The starting design is a nanobody that sits across the strands and adjoining helices of a transcriptional regulator from Austwickia.

Target: MEEFNKLIHSPIRLKILALLAGTNQTTHAHLQEVLGISPQHLSKQLKLLSDKGLIVTFKARKEGGSETVVFATPRGLSEFKKHRATLLHILNSLDKSPR

Starting nanobody, numbered sequentially along the chain: QVQLVESGGGVVQTGDSLMLSCTVSGHISSNALLGWFRQTPRKQREFVAAIFYSDDTAIYGNSVKGRFTVSRDNAKNMVYLRMNSLKPEDTAVYFCAVLQNYAGRIITEESFDYWGQGTQVTVSS

Backbone model:
């Protein structure tokens, strides 16, 4: 039986968590730029991750408006690493490993 | 019920370091976020830093990243804010706050469930 994380195994959500695994935090604006998707589309994706406690979004007030910061949670990093391991296990089951 | 008491504020000079403490009593959820905010007379309350209760992962506001460090002592139920390279712009009342469950929402100042009374930090030129 595969322990496949369907929430994380999405083109956009996988990329979001992969970026956060490397940087720990980013902004909504930066994610829009890197992913090349609309703000509305990104916000929907972030809500899906946030609802499961994998990220935190923080709307920080600043002079002239606000900024949305996105952070990986401990659970988000852990679940991403587990998903990556599951993918690698599936791919290795197709290999003729010496061991 | 959660109670928060800040301490360690005071008057310091530009370039100095200062450490604030927050004593946390009561039940804290495993999904909690323990945060620091600051308030100046001219600005809205600003996010400074936070730490995840479960594993001590820290997050920072952009204006303090690289200068401030949030940490926690679980045995003493303390949250700390180490402030280095202080500037006059860091002058504010600093508040400790707790958000019991961060999941499923966009976090703002209004999301935090419990607040301390604040401690004044004044940085002189």
């Amino acid at each position: 039986m595969e322990e496949f994380n369907k929430l994380i195994h999405s083109p956009i959500r996988l990329k979001i968590l992969a970026l956060l695994a490397g940087t720990n935090q980013t902004t909504h604006a930066h994610l829009q730029e890197v992913l090349g998707i609309s703000p509305q589309h990104l916000s929907k994706q972030l809500k899906l991750l946030s609802d499961k406690g994998l990220i935190v979004t923080f709307k920080a007030r600043k002079e002239g408006g606000s900024e949305t910061v996105v952070f990986a949670t401990p659970r988000g990093l852990s679940e991403f690493k587990k998903h990556r391991a599951t993918l690698l296990h599936i791919l290795n089951s197709l290999d003729k490993s010496p061991r | 019920q959660v109670q928060l008491v800040e301490s360690g504020g005071g008057v310091v000079q530009t370039g100095d370091s200062l450490m604030l403490s927050c004593t946390v009593s009561g039940h804290i959820s495993s999904n909690a976020l323990l945060g620091w905010f600051r308030q100046t007379p001219r600005k809205q309350r600003e996010f400074v830093a936070a730490i995840f209760y479960s594993d001590d992962t820290a997050i920072y506001g952009n204006s303090v990243k690289g200068r401030f460090t949030v940490s926690r002592d679980n045995a003493k139920n303390m949250v700390y804010l180490r402030m280095n390279s202080l500037k006059p712009e860091d002058t504010a009342v600093y508040f400790c706050a707790v958000l019991q469950n961060y999941a499923g929402r966009i976090i703002t100042e209004e999301s935090f469930d419990y607040w301390g009374q604040g401690t004044q930090v004044t940085v002189s030129s």

CDR3 forms backbone hydrogen bonds from G104 to target S50 and from I107 to target T57 and K59. Binder F52 and Y102 lie against target V56 and T73, while framework F37 and F47 cover target F58. All structures are models, and every statement about binding comes from computation rather than measurement. Each mutant is compared with the baseline, the best design so far.

## Mutant 1

With I59L in CDR2 and R105A and I107W in CDR3, predicted binding is weaker. L59 still rests on target F71, A105 is as marginal as the arginine was, and W107 keeps the isoleucine's packing and backbone bonds. The contacts leave the decline unexplained.

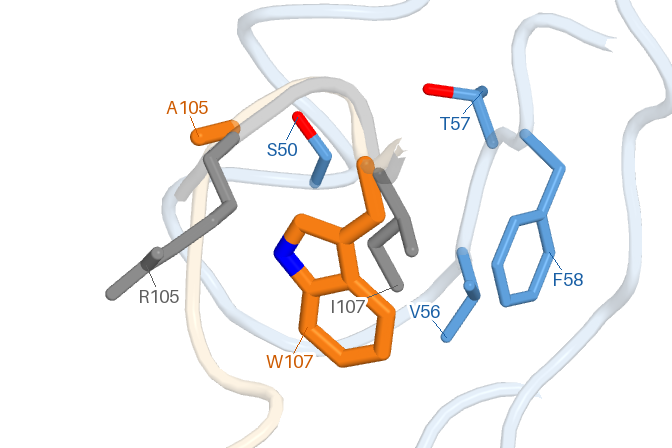
I107W and R105A near target S50, V56, T57 and F58, with old side chains gray, new ones orange and the target blue. Each close-up shows one of several predicted models, with close polar atoms joined by dashes; a bond that most other predictions lack is treated as absent in the text.

## Mutant 2

I59P and G104K leave predicted affinity about the same, so the baseline stays. Proline still meets target F71, which binder F52 now reaches too. K104 trades glycine's backbone bond to target S50 for packing on D51, so gains and losses may cancel.

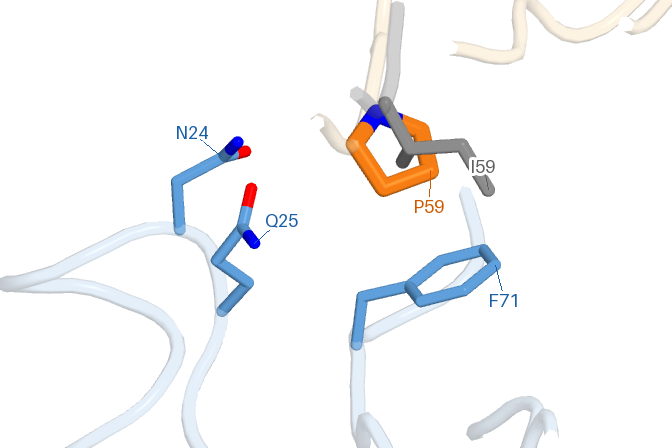
I59P beside target N24, Q25 and F71.

## Mutant 3

The CDR2 pair F52H and I59T is expected to reduce affinity. H52 keeps target T73 and P74 but exchanges V56 for F71. T59 adds a hydrogen bond to target Q25, while binder N62 loses its bond to E67. More polar side chains may suit this largely nonpolar surface less well.

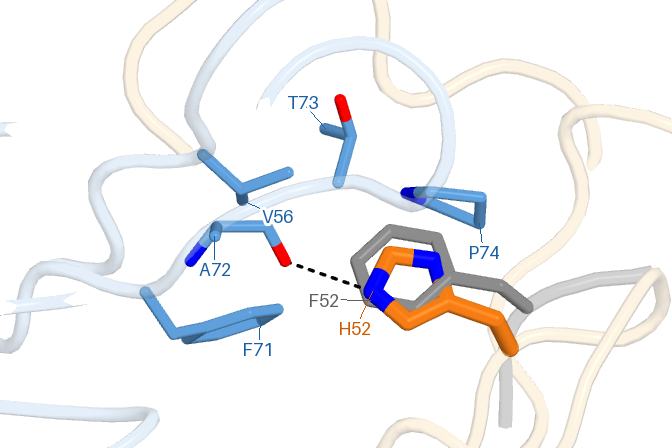
F52H among target V56, F71, T73 and P74.

## Mutant 4

Combining L33I in CDR1 with I107L gives higher predicted affinity and a new baseline. The pose shifts, and I33 now grazes target V56. L107 keeps V56 and the backbone bond to target T57, but gives up F58 and K59; binder F37 and Q44 also lose contacts. These losses do not explain the improvement, which may reflect a better overall seating.

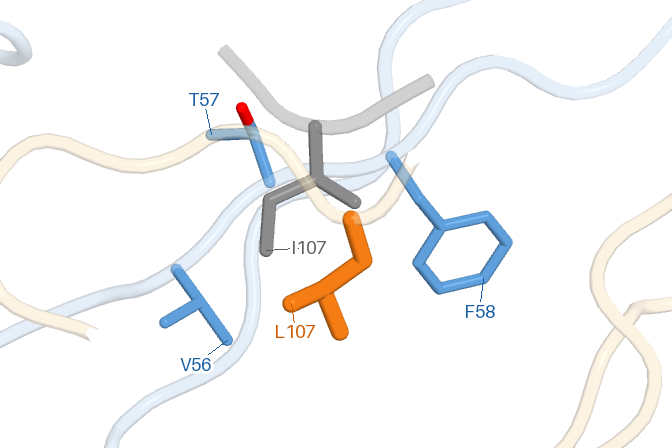
I107L against target V56, T57 and F58.

## Mutant 5

With S54T in CDR2 and I106L in CDR3, the nanobody is expected to be a weaker binder. T54 loses serine's faint contact with target P74, and L106 brushes target T57 but no longer F58. Such peripheral changes offer little explanation.

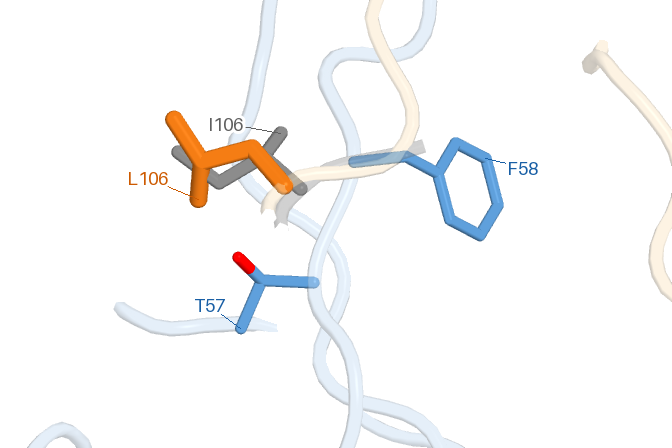
I106L near target T57 and F58.

## Mutant 6

Two truncations, I59A and Y102A, lower predicted affinity. A59 keeps target F71 but loses F58, and A102 makes none of tyrosine's contacts with target G53, V56 and T73. The pose shifts and binder F37 and Q44 regain their contacts, apparently too little to replace the lost packing.

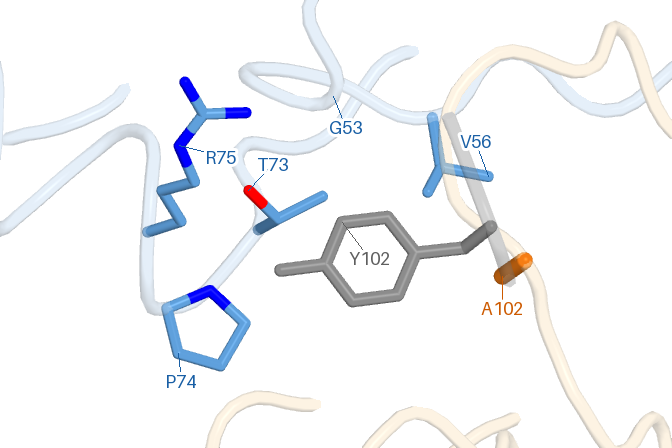
Y102A facing target G53, V56, T73 and R75.

## Mutant 7

R105K and I106T, neighbours in CDR3, are expected to enhance affinity, and both are carried forward. K105 skims the same target residues as arginine. T106 turns a glancing contact with target T57 into a hydrogen bond, a plausible benefit of its hydroxyl, though the mutations are not tested separately.

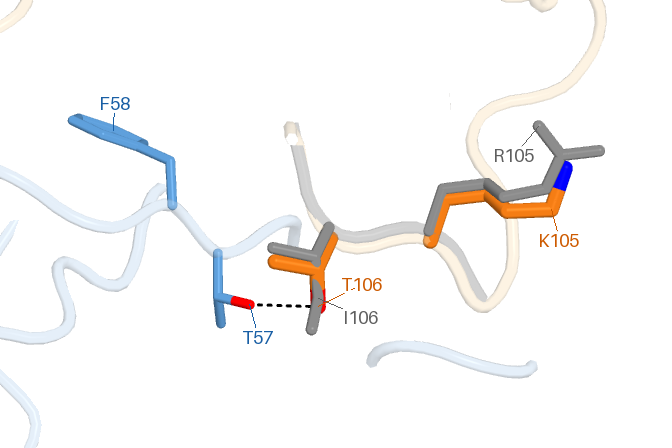
R105K and I106T by target T57 and F58.

## Mutant 8

For N31D, A58P and T108S, spread over the three CDRs, predicted binding is stronger, and this becomes the baseline. D31 converts a hydrogen bond with target R75 into a salt bridge, the most visible gain. P58 only grazes target F71 and S108 stays clear, like their predecessors. Binder T106 loses its hydrogen bond, so that bond seems dispensable.

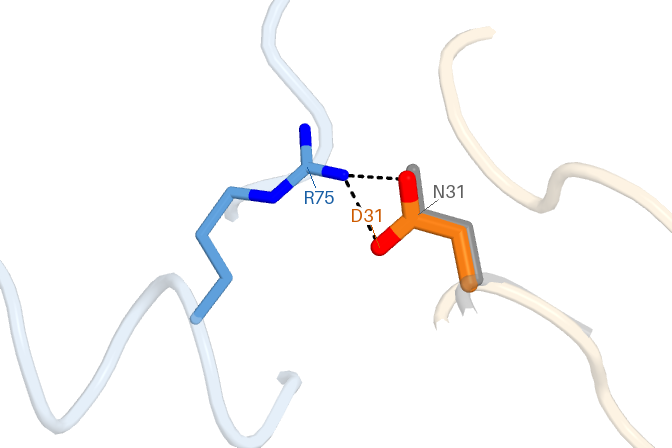
N31D opposite target R75.

## Mutant 9

F52Y, Y102W and L107I make predicted binding far weaker. The original residues cover target V56, F58, F71, T73 and P74, but the mutant has no reliable placement to compare. Enlarging both aromatics may crowd their shared patch around T73.

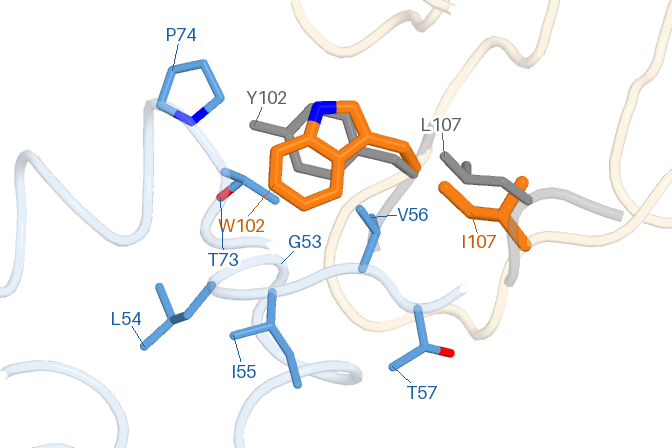
Y102W and L107I, laid onto the baseline pose, near target G53, V56, T57 and T73.

## Mutant 10

With F52N, Y102D and A103V, predicted affinity is much lower, and the model cannot settle on a pose. Small polar groups replace both rings around target T73, probably removing important packing. Valine also adds bulk where alanine skirted target S50 to G53.

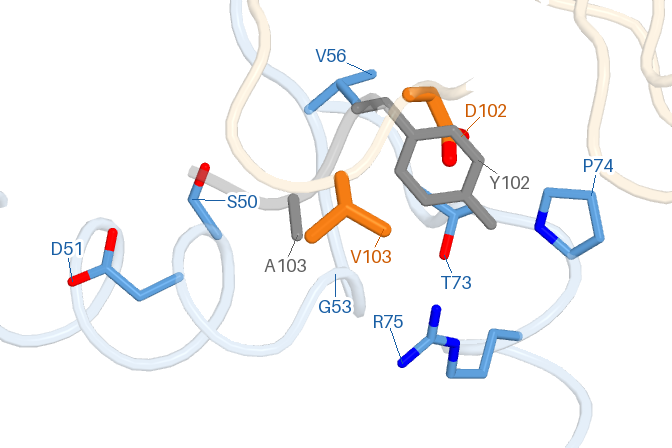
Y102D and A103V near target S50, D51, G53, V56 and T73.

## Mutant 11

The CDR3 set Y102D, G104H and L107W is expected to reduce affinity sharply. The pose shifts, D102 leaves tyrosine's patch, and H104 loses the backbone bond to target S50. W107 holds target V56 and F58 and adds a backbone bond to K59, but this and the returning framework contacts do not appear to compensate.

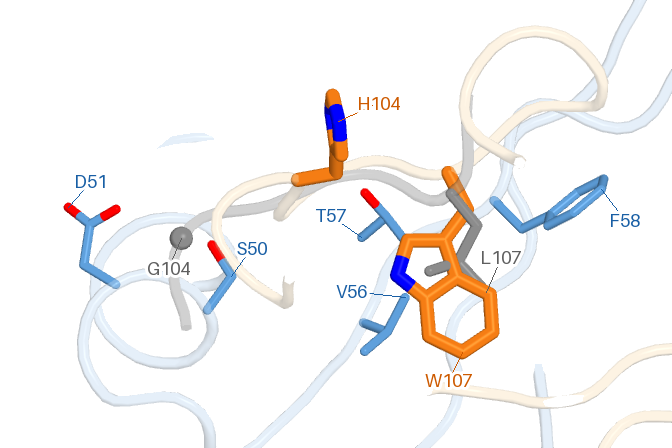
L107W and G104H along target S50, D51, V56, T57 and F58.

## Mutant 12

G104F with K105R is expected to be a far weaker binder. F104 retains the bond to target S50 and adds packing on D51, while R105 loses only a faint touch on target T57. A ring against aspartate may be unfavourable, but the contacts hardly account for so large a drop.

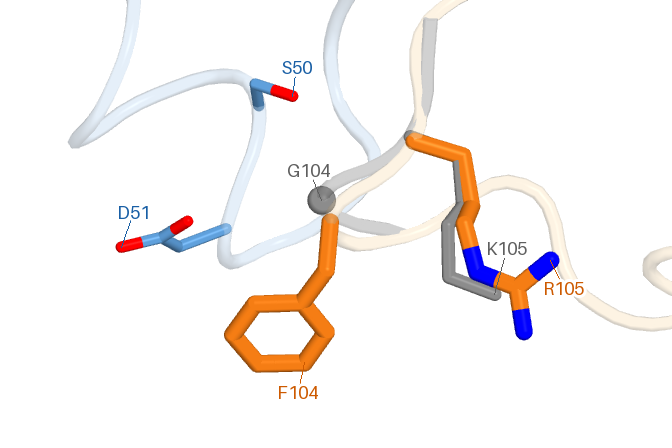
G104F and K105R beside target S50 and D51.

## Mutant 13

Predicted affinity falls steeply with Y102D and L107M. Methionine reproduces leucine's contacts, whereas D102 only brushes target G53, V56 and T73. That points toward the missing ring, since a short carboxylate is a poor cover for valine.

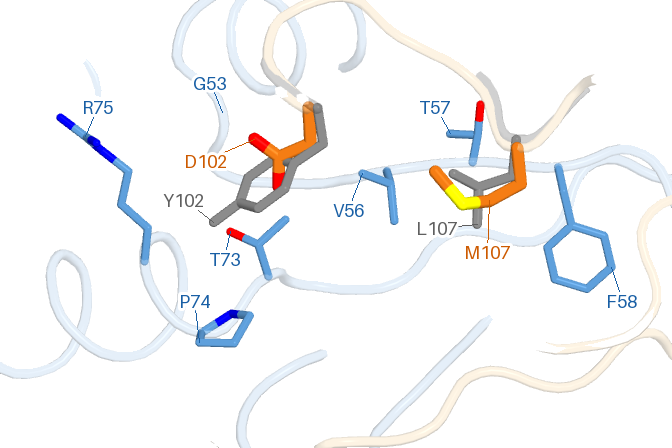
Y102D and L107M over target G53, V56, T57, F58 and T73.

## Mutant 14

S54W and Y102R give much weaker predicted binding, with no trustworthy pose. Tryptophan brings bulk where serine just reached target P74, and arginine replaces the ring on V56 and T73 with a positive charge near target R75. Either could be responsible.

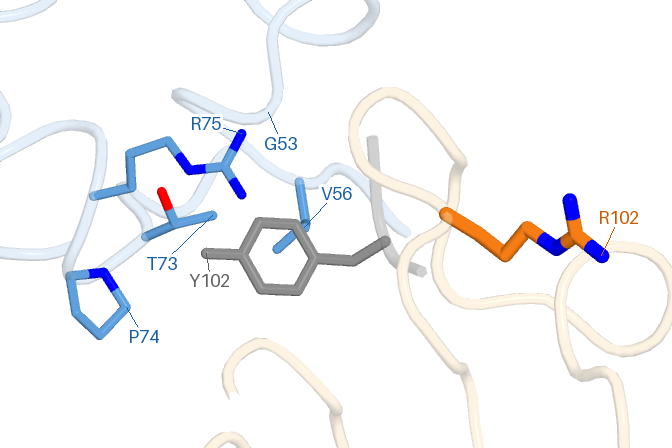
Y102R near target G53, V56, T73 and R75.

## Mutant 15

With D31A and Y102F, predicted binding is essentially unchanged, and the baseline stands. A31 gives up the salt bridge to target R75, while F102 keeps tyrosine's packing and extends it to R75. Neither hydroxyl nor salt bridge looks essential, although the mutations could offset each other.

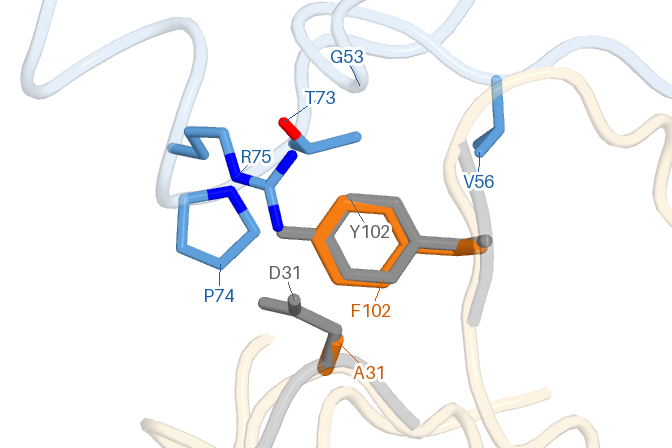
Y102F and D31A around target G53, V56, T73 and R75.

## Mutant 16

D55Y, G104D and T106Y are expected to reduce affinity greatly. Y55 adds target L77 to its P74 contact, and Y106 spreads from target T57 onto F58 and K59. D104 keeps the S50 bond and gains a salt bridge to target K47, but presses against D51. Repulsion between the aspartates may outweigh the added contacts.

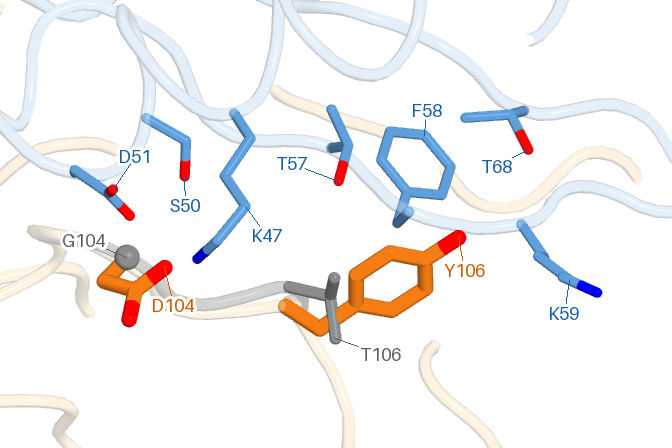
G104D and T106Y among target K47, S50, D51, T57, F58 and K59.

## Mutant 17

For Y102R and T106Q, predicted affinity is far lower. Q106 packs against target T57 and hydrogen-bonds to it, where threonine only grazed it. R102 still reaches target V56 and T73 but loses G53, suggesting that a flexible, charged chain substitutes poorly for a flat ring.

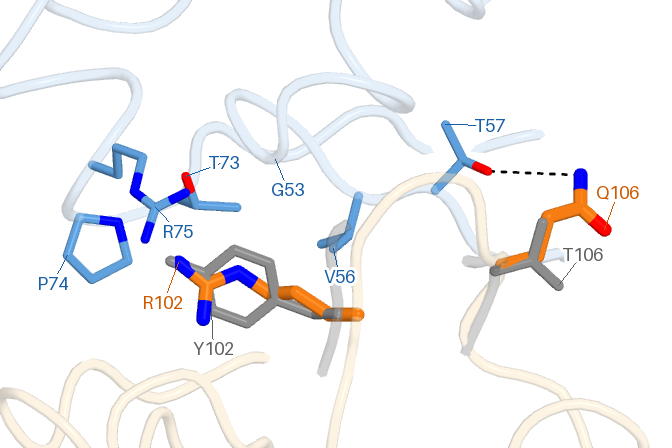
Y102R and T106Q near target G53, V56, T57, T73 and R75.

## What the target asks of a binder

The best design is mutant 8, carrying N31D, L33I, A58P, R105K, I106T, I107L and T108S. It is expected to be a far stronger binder than the start, and its interface is modelled with confidence.

Final nanobody: QVQLVESGGGVVQTGDSLMLSCTVSGHISSDAILGWFRQTPRKQREFVAAIFYSDDTPIYGNSVKGRFTVSRDNAKNMVYLRMNSLKPEDTAVYFCAVLQNYAGKTLSEESFDYWGQGTQVTVSS

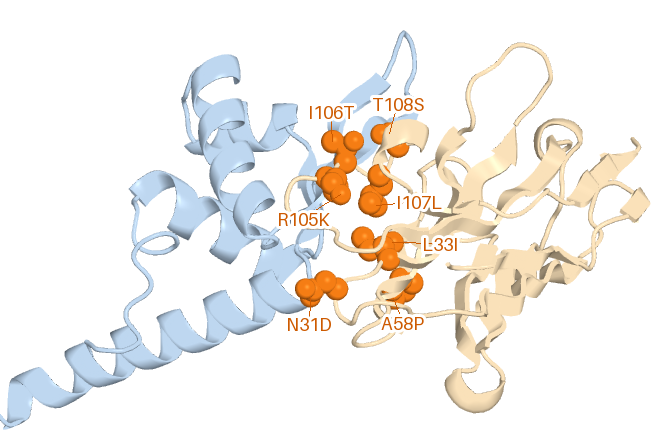
The final complex, with the target pale blue, the binder pale orange and mutated side chains as orange spheres.

The predictions favor nonpolar cover over target V56, F58, F71, T73 and P74, supplied by binder F47, F52, I59, Y102 and L107. They favor phenylalanine at 52, tyrosine or phenylalanine at 102, and medium aliphatic side chains at 59 and 107, although proline at 59 appears tolerable. CDR3 adds backbone bonds from G104 to target S50 and from L107 to target T57. Around the edge, binder D31 and E46 pair with target R75 and R61, and binder N62 bonds to target E67.

Because the mutations always come in groups, the cautions are inferences. The predictions disfavor small, charged or oversized residues at binder position 102, polar replacements at 52, and an acid or a ring at 104, next to target D51. Extra contacts alone do not raise predicted affinity; the gains here come from modest substitutions that leave both central aromatics, F52 and Y102, in place.